# Designing an antibody against methylated-DNA--protein-cysteine methyltransferase

The target, a bacterial methylated-DNA--protein-cysteine methyltransferase: MTDKTASELKEYFSGRRKSFDIPLAPQGTQFQRNVWDALCQIPYGETRTYKEIAKAIGKPNASRAVGMANNKNSILLLIPCHRVIGSNGSLVGYAGGIDIKEKLLQLEQNNKFTEE

The starting antibody Fv, numbered sequentially along each chain: VH: DVQLQESGPSLVKPSQTLSLTCSVTGDSISGNFWSWIRKFPGNRLEYMGYVFGGRTTYYNPSLKSRISITRDTSKNQYYLDLNSVTTEDTATYYCANLARDYWGQGTLVTVSA VL: DIVLTQSPATLSVTPGNSVSLSCRASQSVGNFLHWYQQKSHESPRLLIKYVTTRESGIPSRFRGRGRGTRFRLSINSVETEDFGMYFCQQSNRRPYTFGGGTKLEIK

Predicted starting complex, target first:
């Protein structure tokens, strides 16, 4: 983790940073990388369903596979897999654990309108 | 402007179920975390639980066997049911969204024979 | 459960003077520590979120600091509108918990 990465994470957890200025090169299959790229398009304080992500990558019947790719994300926070939820609103499928997903979603909701 | 308003009985007998409604205007309850919090005599605040989405709930373990939090998105309302109340459940009950700092005005519920 | 201990229980202060309120957690809460104000017959109002970040509309005389288990809320040059109850609250671990409060009252 670089000094810049640590600094940006500190700002994020204080509620002042909404996006990261850090280049990413995550390792995975082309399908996984397509999912992770789509995750990066979800705005701070918003959520998308697994079905919506599947549609966004041109594979609308691949919701389960999207969930699996979401769970294989090795760069938590910088690739915002915590912003994906089940179609019924459930908070499942997070690599860092459901408790952390809830904390991150609450943090983003609390600070959605806070100036950076 | 977002407004939260608690409604329900102000007096409940011991062993009965305390049922409250939170009516929300100005924002949709279909996302986010919608909570119940109570303030006991003596200014002690207790976080009771939340509902998120259609199926995800969290309940304080001290209340887990007695509490239910549900919602109706078509009415933009969410609900508290607290079973088997005792006089120790006498408190001011707030509906709230802590992440957005939305609070109802609070409703005093007295549990008394 | 994480216990939040606030001190003092009561602070008597003359308007214009500055005060500092303490909140100590029984275990680390990271940055997930918030401060609320509650005046008589009102709902709680968020002042400071995530230790240091003021909520919109909160005057700059309110400042938060701390880390881990020890936190403070400072109010510089207290105004008459500041009197009331102050609670810290943690959201690091469920159940979320509140401190017992500090009553800020006129001296």
């Amino acid at each position: 983790m670089t000094d810049k990465t640590a600094s940006e994470l500190k700002e994020y957890f204080s509620g002042r940073r909404k996006s990261f200025d850090i280049p990413l090169a995550p390792q995975g299959t082309q399908f996984q990388r397509n999912v992770w790229d789509a995750l990066c398009q979800i705005p701070y304080g918003e959520t998308r369903t697994y079905k919506e992500i599947a549609k966004a990558i041109g594979k609308p019947n691949a919701s389960r596979a999207v969930g699996m790719a979401n769970n294989k994300n090795s760069i938590l926070l910088l690739i915002p897999c915590h912003r994906v939820i089940g179609s019924n609103g459930s908070l499942v499928g997070y690599a860092g654990g459901i408790d952390i997903k809830e904390k991150l979603l609450q943090l983003e909701q609390n600070n959605k309108f806070t100036e950076e | 402007d977002v407004q939260l308003q608690e409604s329900g009985p102000s007096l409940v007998k011991p062993s009965q179920t305390l049922s409250l409604t939170c009516s929300v205007t100005g924002d949709s309850i279909s996302g986010n975390f919608w909570s119940w919090i109570r303030k006991f005599p003596g200014n002690r605040l207790e976080y009771m639980g939340y509902v998120f989405g259609g199926r995800t709930t969290y309940y304080n373990p001290s209340l887990k066997s007695r509490i239910s939090i549900t919602r109706d998105t078509s009415k933009n309302q969410y609900y508290l049911d607290l079973n088997s109340v005792t006089t120790e459940d006498t408190a001011t009950y707030y509906c709230a969204n802590l992440a957005r700092d939305y609070w109802g005005q609070g409703t005093l519920v007295t549990v008394s024979a | 459960d994480i216990v939040l201990t606030q001190s003092p229980a009561t602070l008597s202060v003359t308007p214009g003077n500055s005060v500092s309120l303490s909140c100590r957690a029984s275990q680390s809460v990271g940055n997930f520590l918030h401060w609320y104000q509650q005046k008589s017959h009102e709902s709680p109002r968020l002042l400071i979120k995530y230790v240091t970040t003021r909520e919109s509309g909160i005057p700059s005389r309110f400042r938060g600091r701390g880390r881990g288990t020890r936190f403070r809320l400072s109010i510089n040059s207290v105004e008459t509108e500041d009197f009331g109850m102050y609670f810290c609250q943690q959201s690091n671990r469920r159940p979320y918990t509140f401190g017992g409060g500090t009553k800020l009252e006129i001296k």

Nothing here is measured in a lab: all structures and outcomes are computed predictions.

## The heavy-chain loops and CDR-L1

Problem: How does the swap heavy Y50N affect the predicted favourability of binding?

Solution: It goes down. This CDR-H2 swap trades a large aromatic ring for a short amide. Neither the candidate nor the starting design, our first baseline, has a reliable placement on the target, so no particular contact can be blamed.

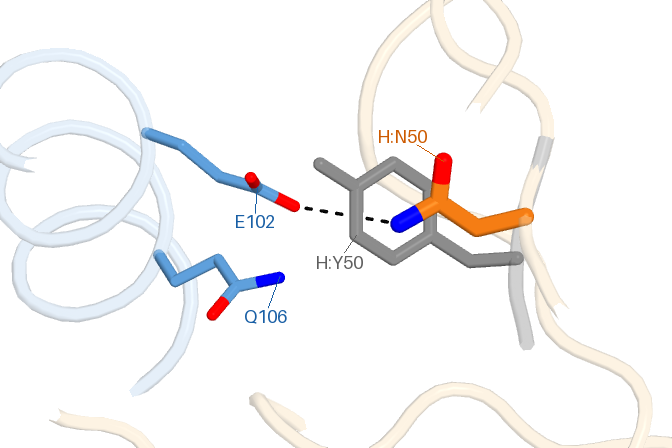
Heavy Y50N near target Glu102 and Gln106, with the old side chain gray, the new one orange and target residues blue. Each close-up shows one of several predicted models, with close polar atoms joined by dashes; the description keeps to bonds found in a majority of the models.

Problem: Is heavy Y50Q predicted to strengthen binding?

Solution: No, predicted binding gets weaker. Glutamine reaches farther than asparagine, but the docking remains uncertain. Both amides fall short of tyrosine, which may reflect a need for its ring. Heavy Tyr50 stays.

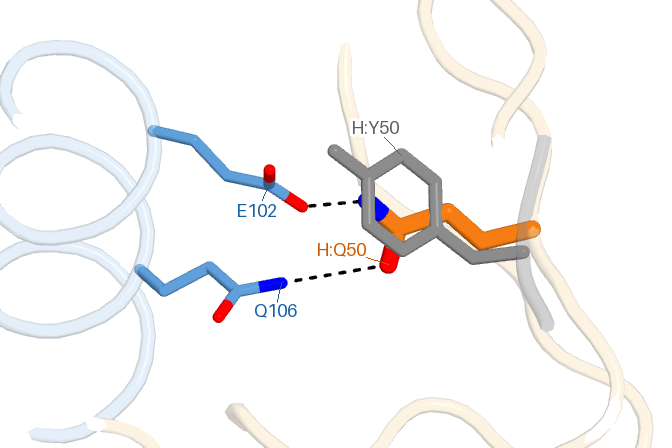
Heavy Y50Q with target Glu102 and Gln106.

Problem: Does heavy F33R make the modelled binder stickier?

Solution: No, it is predicted to be less sticky. A flexible, positive side chain replaces a hydrophobic ring in CDR-H1. With neither version convincingly docked, contacts cannot tell us why.

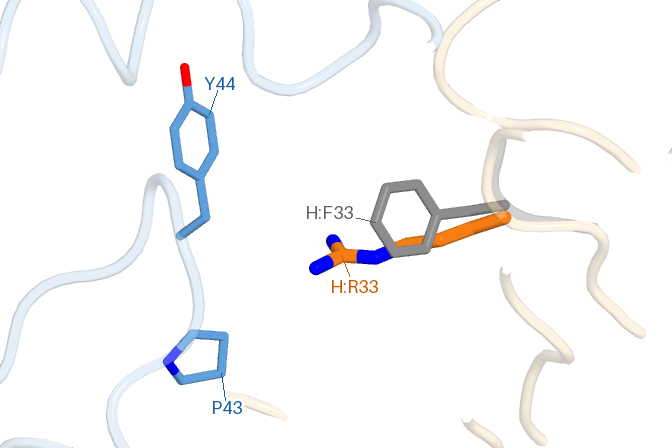
Heavy F33R with target Pro43 and Tyr44, the old binder laid onto the new pose.

Problem: What does light N31G do to the computed favourability of binding?

Solution: It goes down. Glycine removes an amide from CDR-L1 and allows the backbone more freedom. Either could be costly, but the binding geometry is too uncertain to say.

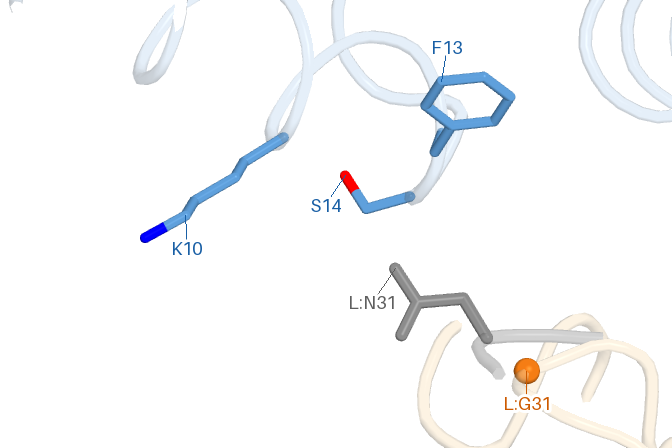
Light N31G with target Lys10, Phe13 and Ser14.

Problem: Should we expect heavy F33V to strengthen binding?

Solution: No, weaker binding is expected. Valine keeps the position hydrophobic but is much smaller than phenylalanine. The complex is still unsettled, and the baseline stands.

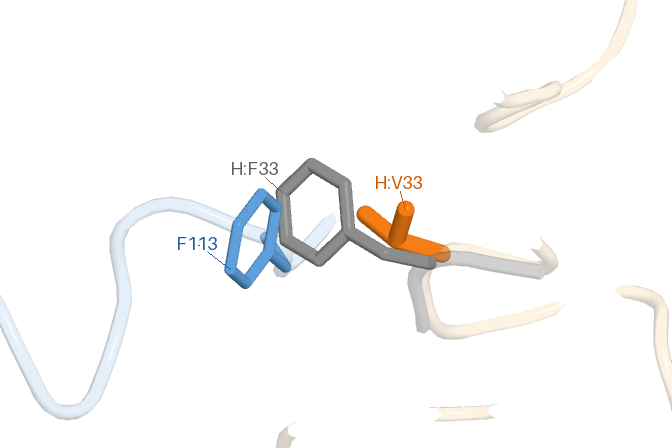
Heavy F33V with target Phe113, the old binder laid onto the new pose.

Problem: Is the binder predicted to be stickier with heavy R100Y?

Solution: No, the prediction is less sticky. CDR-H3 loses a positive charge and gains an aromatic ring. Neither version offers trustworthy contacts to explain the drop, and heavy Arg100 stays.

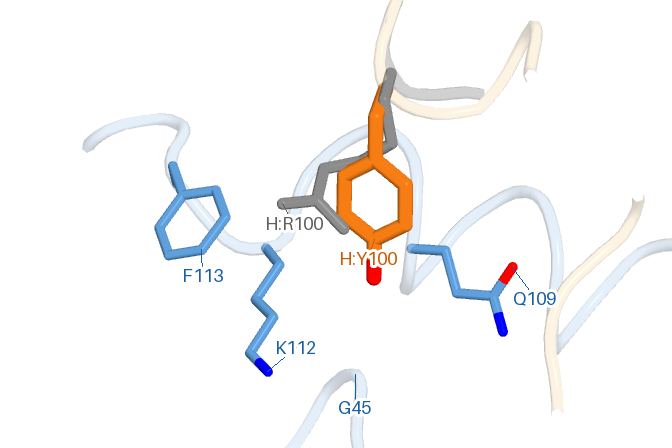
Heavy R100Y with target Gly45, Gln109, Lys112 and Phe113.

Problem: How does predicted binding respond to heavy F33L?

Solution: It becomes less favourable. Leucine is closer than valine to phenylalanine in size, though it has no flat aromatic face. Again, no dependable binding arrangement emerges.

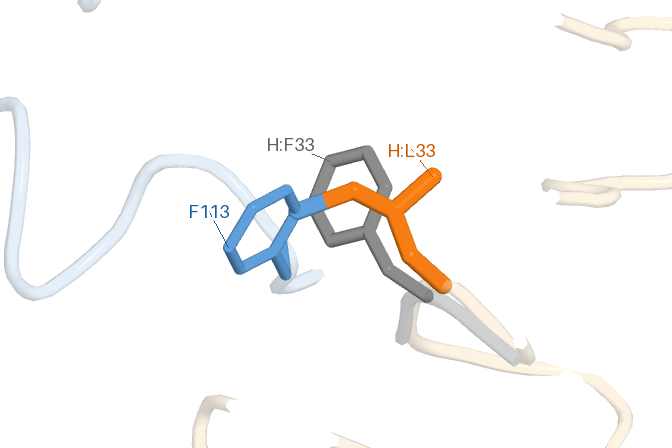
Heavy F33L with target Phe113, the old binder laid onto the new pose.

Problem: Does heavy F33I strengthen the modelled binding?

Solution: No, modelled binding gets weaker, and the docking stays unresolved. Isoleucine joins valine and leucine in trailing phenylalanine, which suggests that hydrophobicity alone is insufficient here. The starting design remains the baseline.

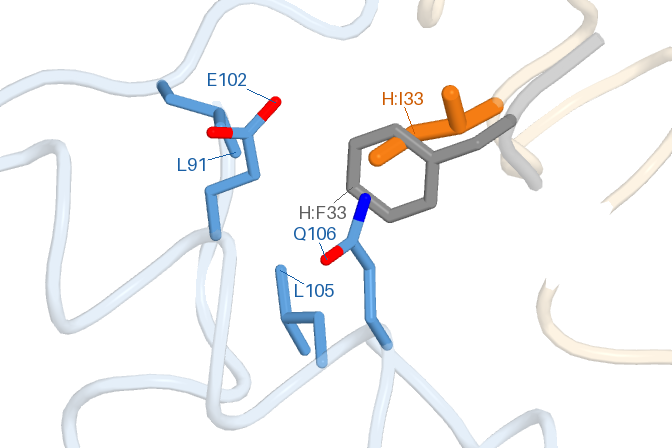
Heavy F33I with target Leu91, Glu102, Leu105 and Gln106.

Problem: Would heavy N32K be expected to make the binder stickier?

Solution: Yes, it is predicted to be stickier, and this candidate becomes the baseline. With asparagine at this CDR-H1 position the antibody has no clear placement, while with lysine it settles onto the target. Yet heavy Lys32 only grazes target Gln109, too little to explain the gain. The longer, charged side chain may act indirectly, perhaps by shaping its loop.

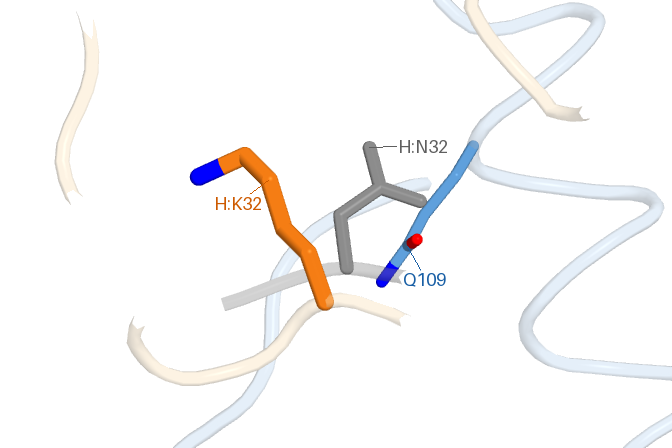
Heavy N32K with target Gln109.

## The light chain's side of the interface

Problem: How is the predicted favourability of binding affected by light N31P + F32W + Y96W?

Solution: It is essentially unaffected. In CDR-L1, Asn31 only brushes target Phe13 and Ser14, whereas Pro31 rests against Phe13. Light Phe32 lies against target Lys103, and the larger Trp32 also reaches target Phe13 and Leu107.

In CDR-L3, Tyr96 hydrogen-bonds to target Glu102 and Gln106. Trp96, lacking the hydroxyl, presses against them without those bonds. Light Lys49 also loses its hydrogen bond to target Asn110. Added packing may offset lost polar contacts, but the swaps cannot be judged separately. None is kept.

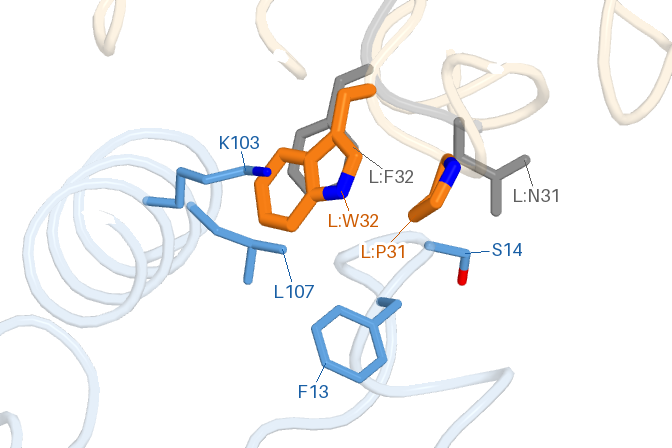
Light N31P + F32W with target Phe13, Ser14, Lys103 and Leu107.

## The heavy chain's side of the interface

Problem: Is heavy G54N predicted to strengthen binding?

Solution: No, predicted binding stays about the same. Gly54 in CDR-H2 skims the target loop at Asn88, Gly89 and Ser90, and Asn54 skims only Asn88. The amide finds no hydrogen-bond partner on the target, which probably explains why it adds nothing. The baseline keeps glycine.

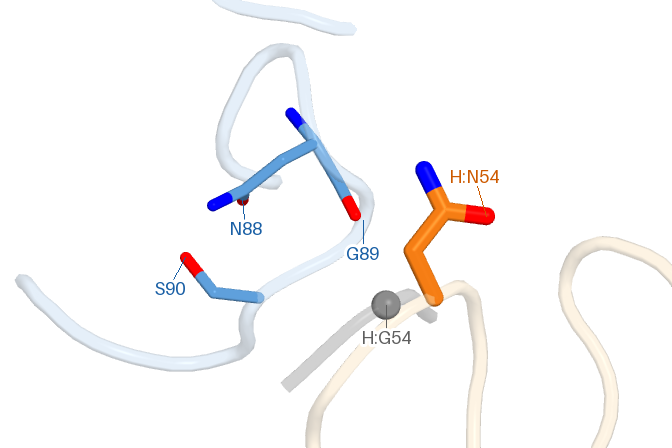
Heavy G54N with target Asn88, Gly89 and Ser90.

Problem: Does heavy F33Y make the modelled binder stickier?

Solution: No, it is predicted to be far less sticky. In the baseline, heavy Phe33 nestles against target Leu91, Glu102, Leu105 and Gln106. With tyrosine, the antibody no longer docks reliably.

The only addition is a hydroxyl, so the site may lack room for it or make it costly to strip of water. Together with the earlier swaps here, this suggests a preference for a flat, wholly nonpolar ring. Phe33 stays.

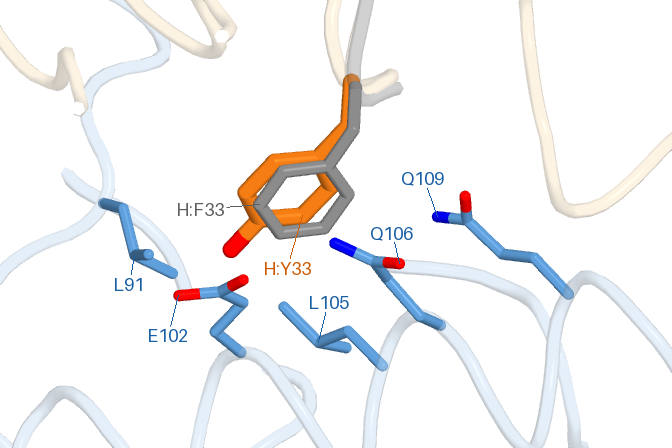
Heavy F33Y laid onto the earlier design's pose, with target Leu91, Glu102, Leu105, Gln106 and Gln109.

Problem: What does heavy A99N do to the computed favourability of binding?

Solution: It goes up. Ala99 in CDR-H3 sits against target Gln109 and Asn110, hydrogen-bonding to Asn110 through its backbone. Asn99 keeps that packing and hydrogen-bonds to both Gln106 and Asn110. An amide can donate and accept hydrogen bonds, so it plausibly suits this amide-rich face of the target helix.

Other contacts shift too. Heavy Phe33 now reaches target Gln109, light Tyr50 hydrogen-bonds to target Asn110, and light Lys49 gives up its bond to Asn110 while coming to lie against target Thr114. This candidate becomes the baseline.

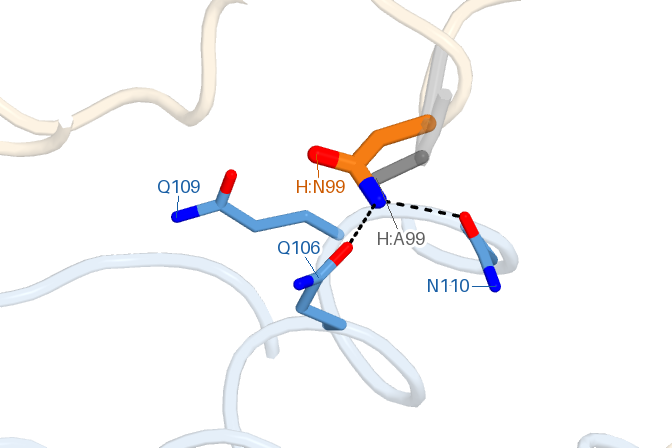
Heavy A99N with target Gln106, Gln109 and Asn110.

Problem: Should we expect heavy T56L to strengthen binding?

Solution: No, weaker binding is expected. Thr56 in CDR-H2 both leans on target Leu91 and hydrogen-bonds to its backbone. Leucine preserves the packing but has no hydroxyl for the bond. That loss seems to outweigh a new backbone-to-backbone hydrogen bond between heavy Gly54 and target Asn88. Even beside a hydrophobic residue, available backbone can favour a polar partner. Thr56 stays.

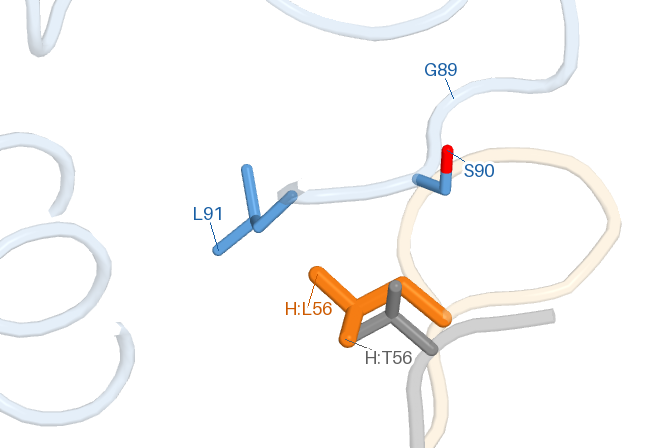
Heavy T56L with target Gly89, Ser90 and Leu91.

Problem: Is the binder predicted to be stickier with heavy G31R + R55G + light G30S?

Solution: Yes, the prediction is stickier. Heavy Gly31 in CDR-H1 offers only a backbone hydrogen bond to target Gln109. Arg31 keeps it, and its long, positive side chain forms a salt bridge with target Glu52, hydrogen-bonds to the backbone of Thr47 and lies along Ile85.

In CDR-H2, Arg55 has only glancing contact with target Asn88 and Ser90, and Gly55 has no lasting contact. Light position 30 in CDR-L1 makes none as either glycine or serine. The contacts point toward Arg31, but no candidate isolates it, so the gain belongs to the set. All three swaps enter the baseline.

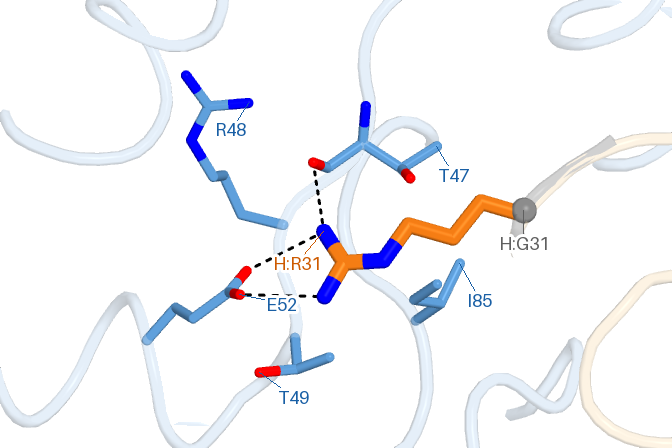
Heavy G31R with target Thr47, Arg48, Thr49, Glu52 and Ile85.

Problem: On this baseline, how does heavy F33L affect the predicted favourability of binding?

Solution: It goes down sharply. Heavy Phe33 contacts target Leu91, Glu102, Leu105, Gln106 and Gln109, and with leucine the antibody loses its well-defined placement. A smaller, branched side chain probably cannot cover the surface that the ring spans, even with the added contacts elsewhere. The baseline is unchanged.

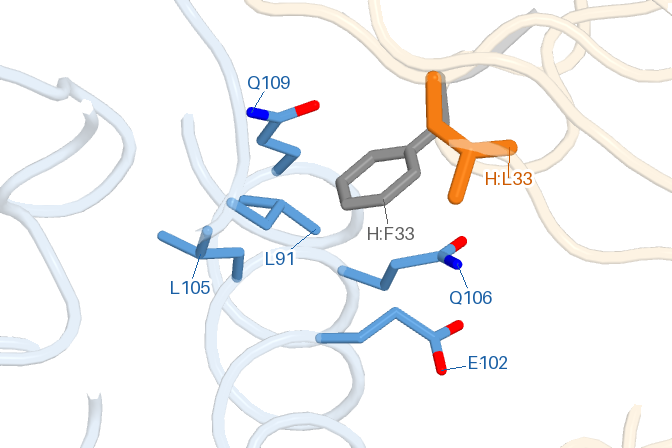
Heavy F33L laid onto the earlier design's pose, with target Leu91, Glu102, Leu105, Gln106 and Gln109.

## The whole interface

The best design overall carries heavy G31R + N32K + R55G + A99N + light G30S: VH: DVQLQESGPSLVKPSQTLSLTCSVTGDSISRKFWSWIRKFPGNRLEYMGYVFGGGTTYYNPSLKSRISITRDTSKNQYYLDLNSVTTEDTATYYCANLNRDYWGQGTLVTVSA VL: DIVLTQSPATLSVTPGNSVSLSCRASQSVSNFLHWYQQKSHESPRLLIKYVTTRESGIPSRFRGRGRGTRFRLSINSVETEDFGMYFCQQSNRRPYTFGGGTKLEIK

Its predicted binding is far better than that of the starting design, and its interface is modelled with confidence.

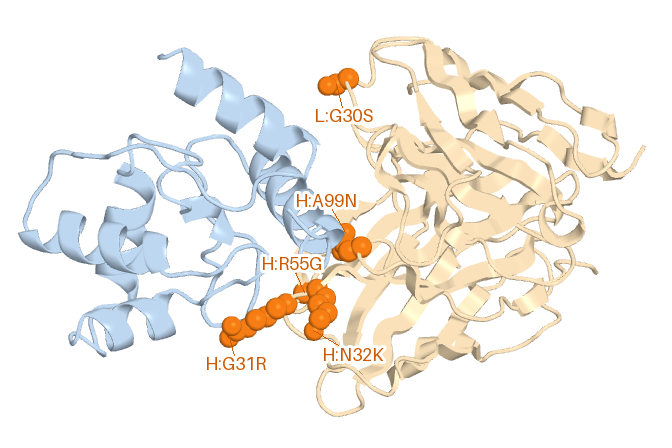
The final complex, with the target pale blue, the binder pale orange and side chains that differ from the start as orange spheres.

What does this target want from a binder? The predictions favour a grip on its helix from Glu102 to Asn111 and on the neighbouring loop around Leu91. At the centre they favour phenylalanine at heavy 33, where every replacement tried does worse. Beside it they favour a small amide at heavy 99 for target Gln106 and Asn110, and threonine at heavy 56, which combines packing with a bond to the target backbone.

Heavy Lys32 is favoured despite its slight contact. Heavy Arg31 supplies a positive partner for target Glu52, though its benefit is seen only alongside other swaps. Heavy Tyr50 lies against target Glu102, heavy Phe52 against Ile85 and Leu91, and heavy Arg100 against Phe113, while heavy Gly54 bonds backbone to backbone with Gly89.

The light chain completes the modelled grip, mostly through residues never varied alone. Its Arg94 forms a salt bridge with target Glu102, and its Tyr96 hydrogen-bonds to Glu102 and Gln106. Light Phe32 and Asn92 engage target Lys103, light Tyr50 and Lys49 engage the stretch around Asn110, and light Asn31 bonds to the backbone of Phe13.

The predictions argue against aliphatic, charged or hydroxyl-bearing replacements at heavy 33 and against losing the hydroxyl at heavy 56. Less certainly, since those complexes are poorly defined, they disfavour amides at heavy 50, tyrosine at heavy 100 and glycine at light 31. They also suggest that extra packing is worth little when it costs a hydrogen bond.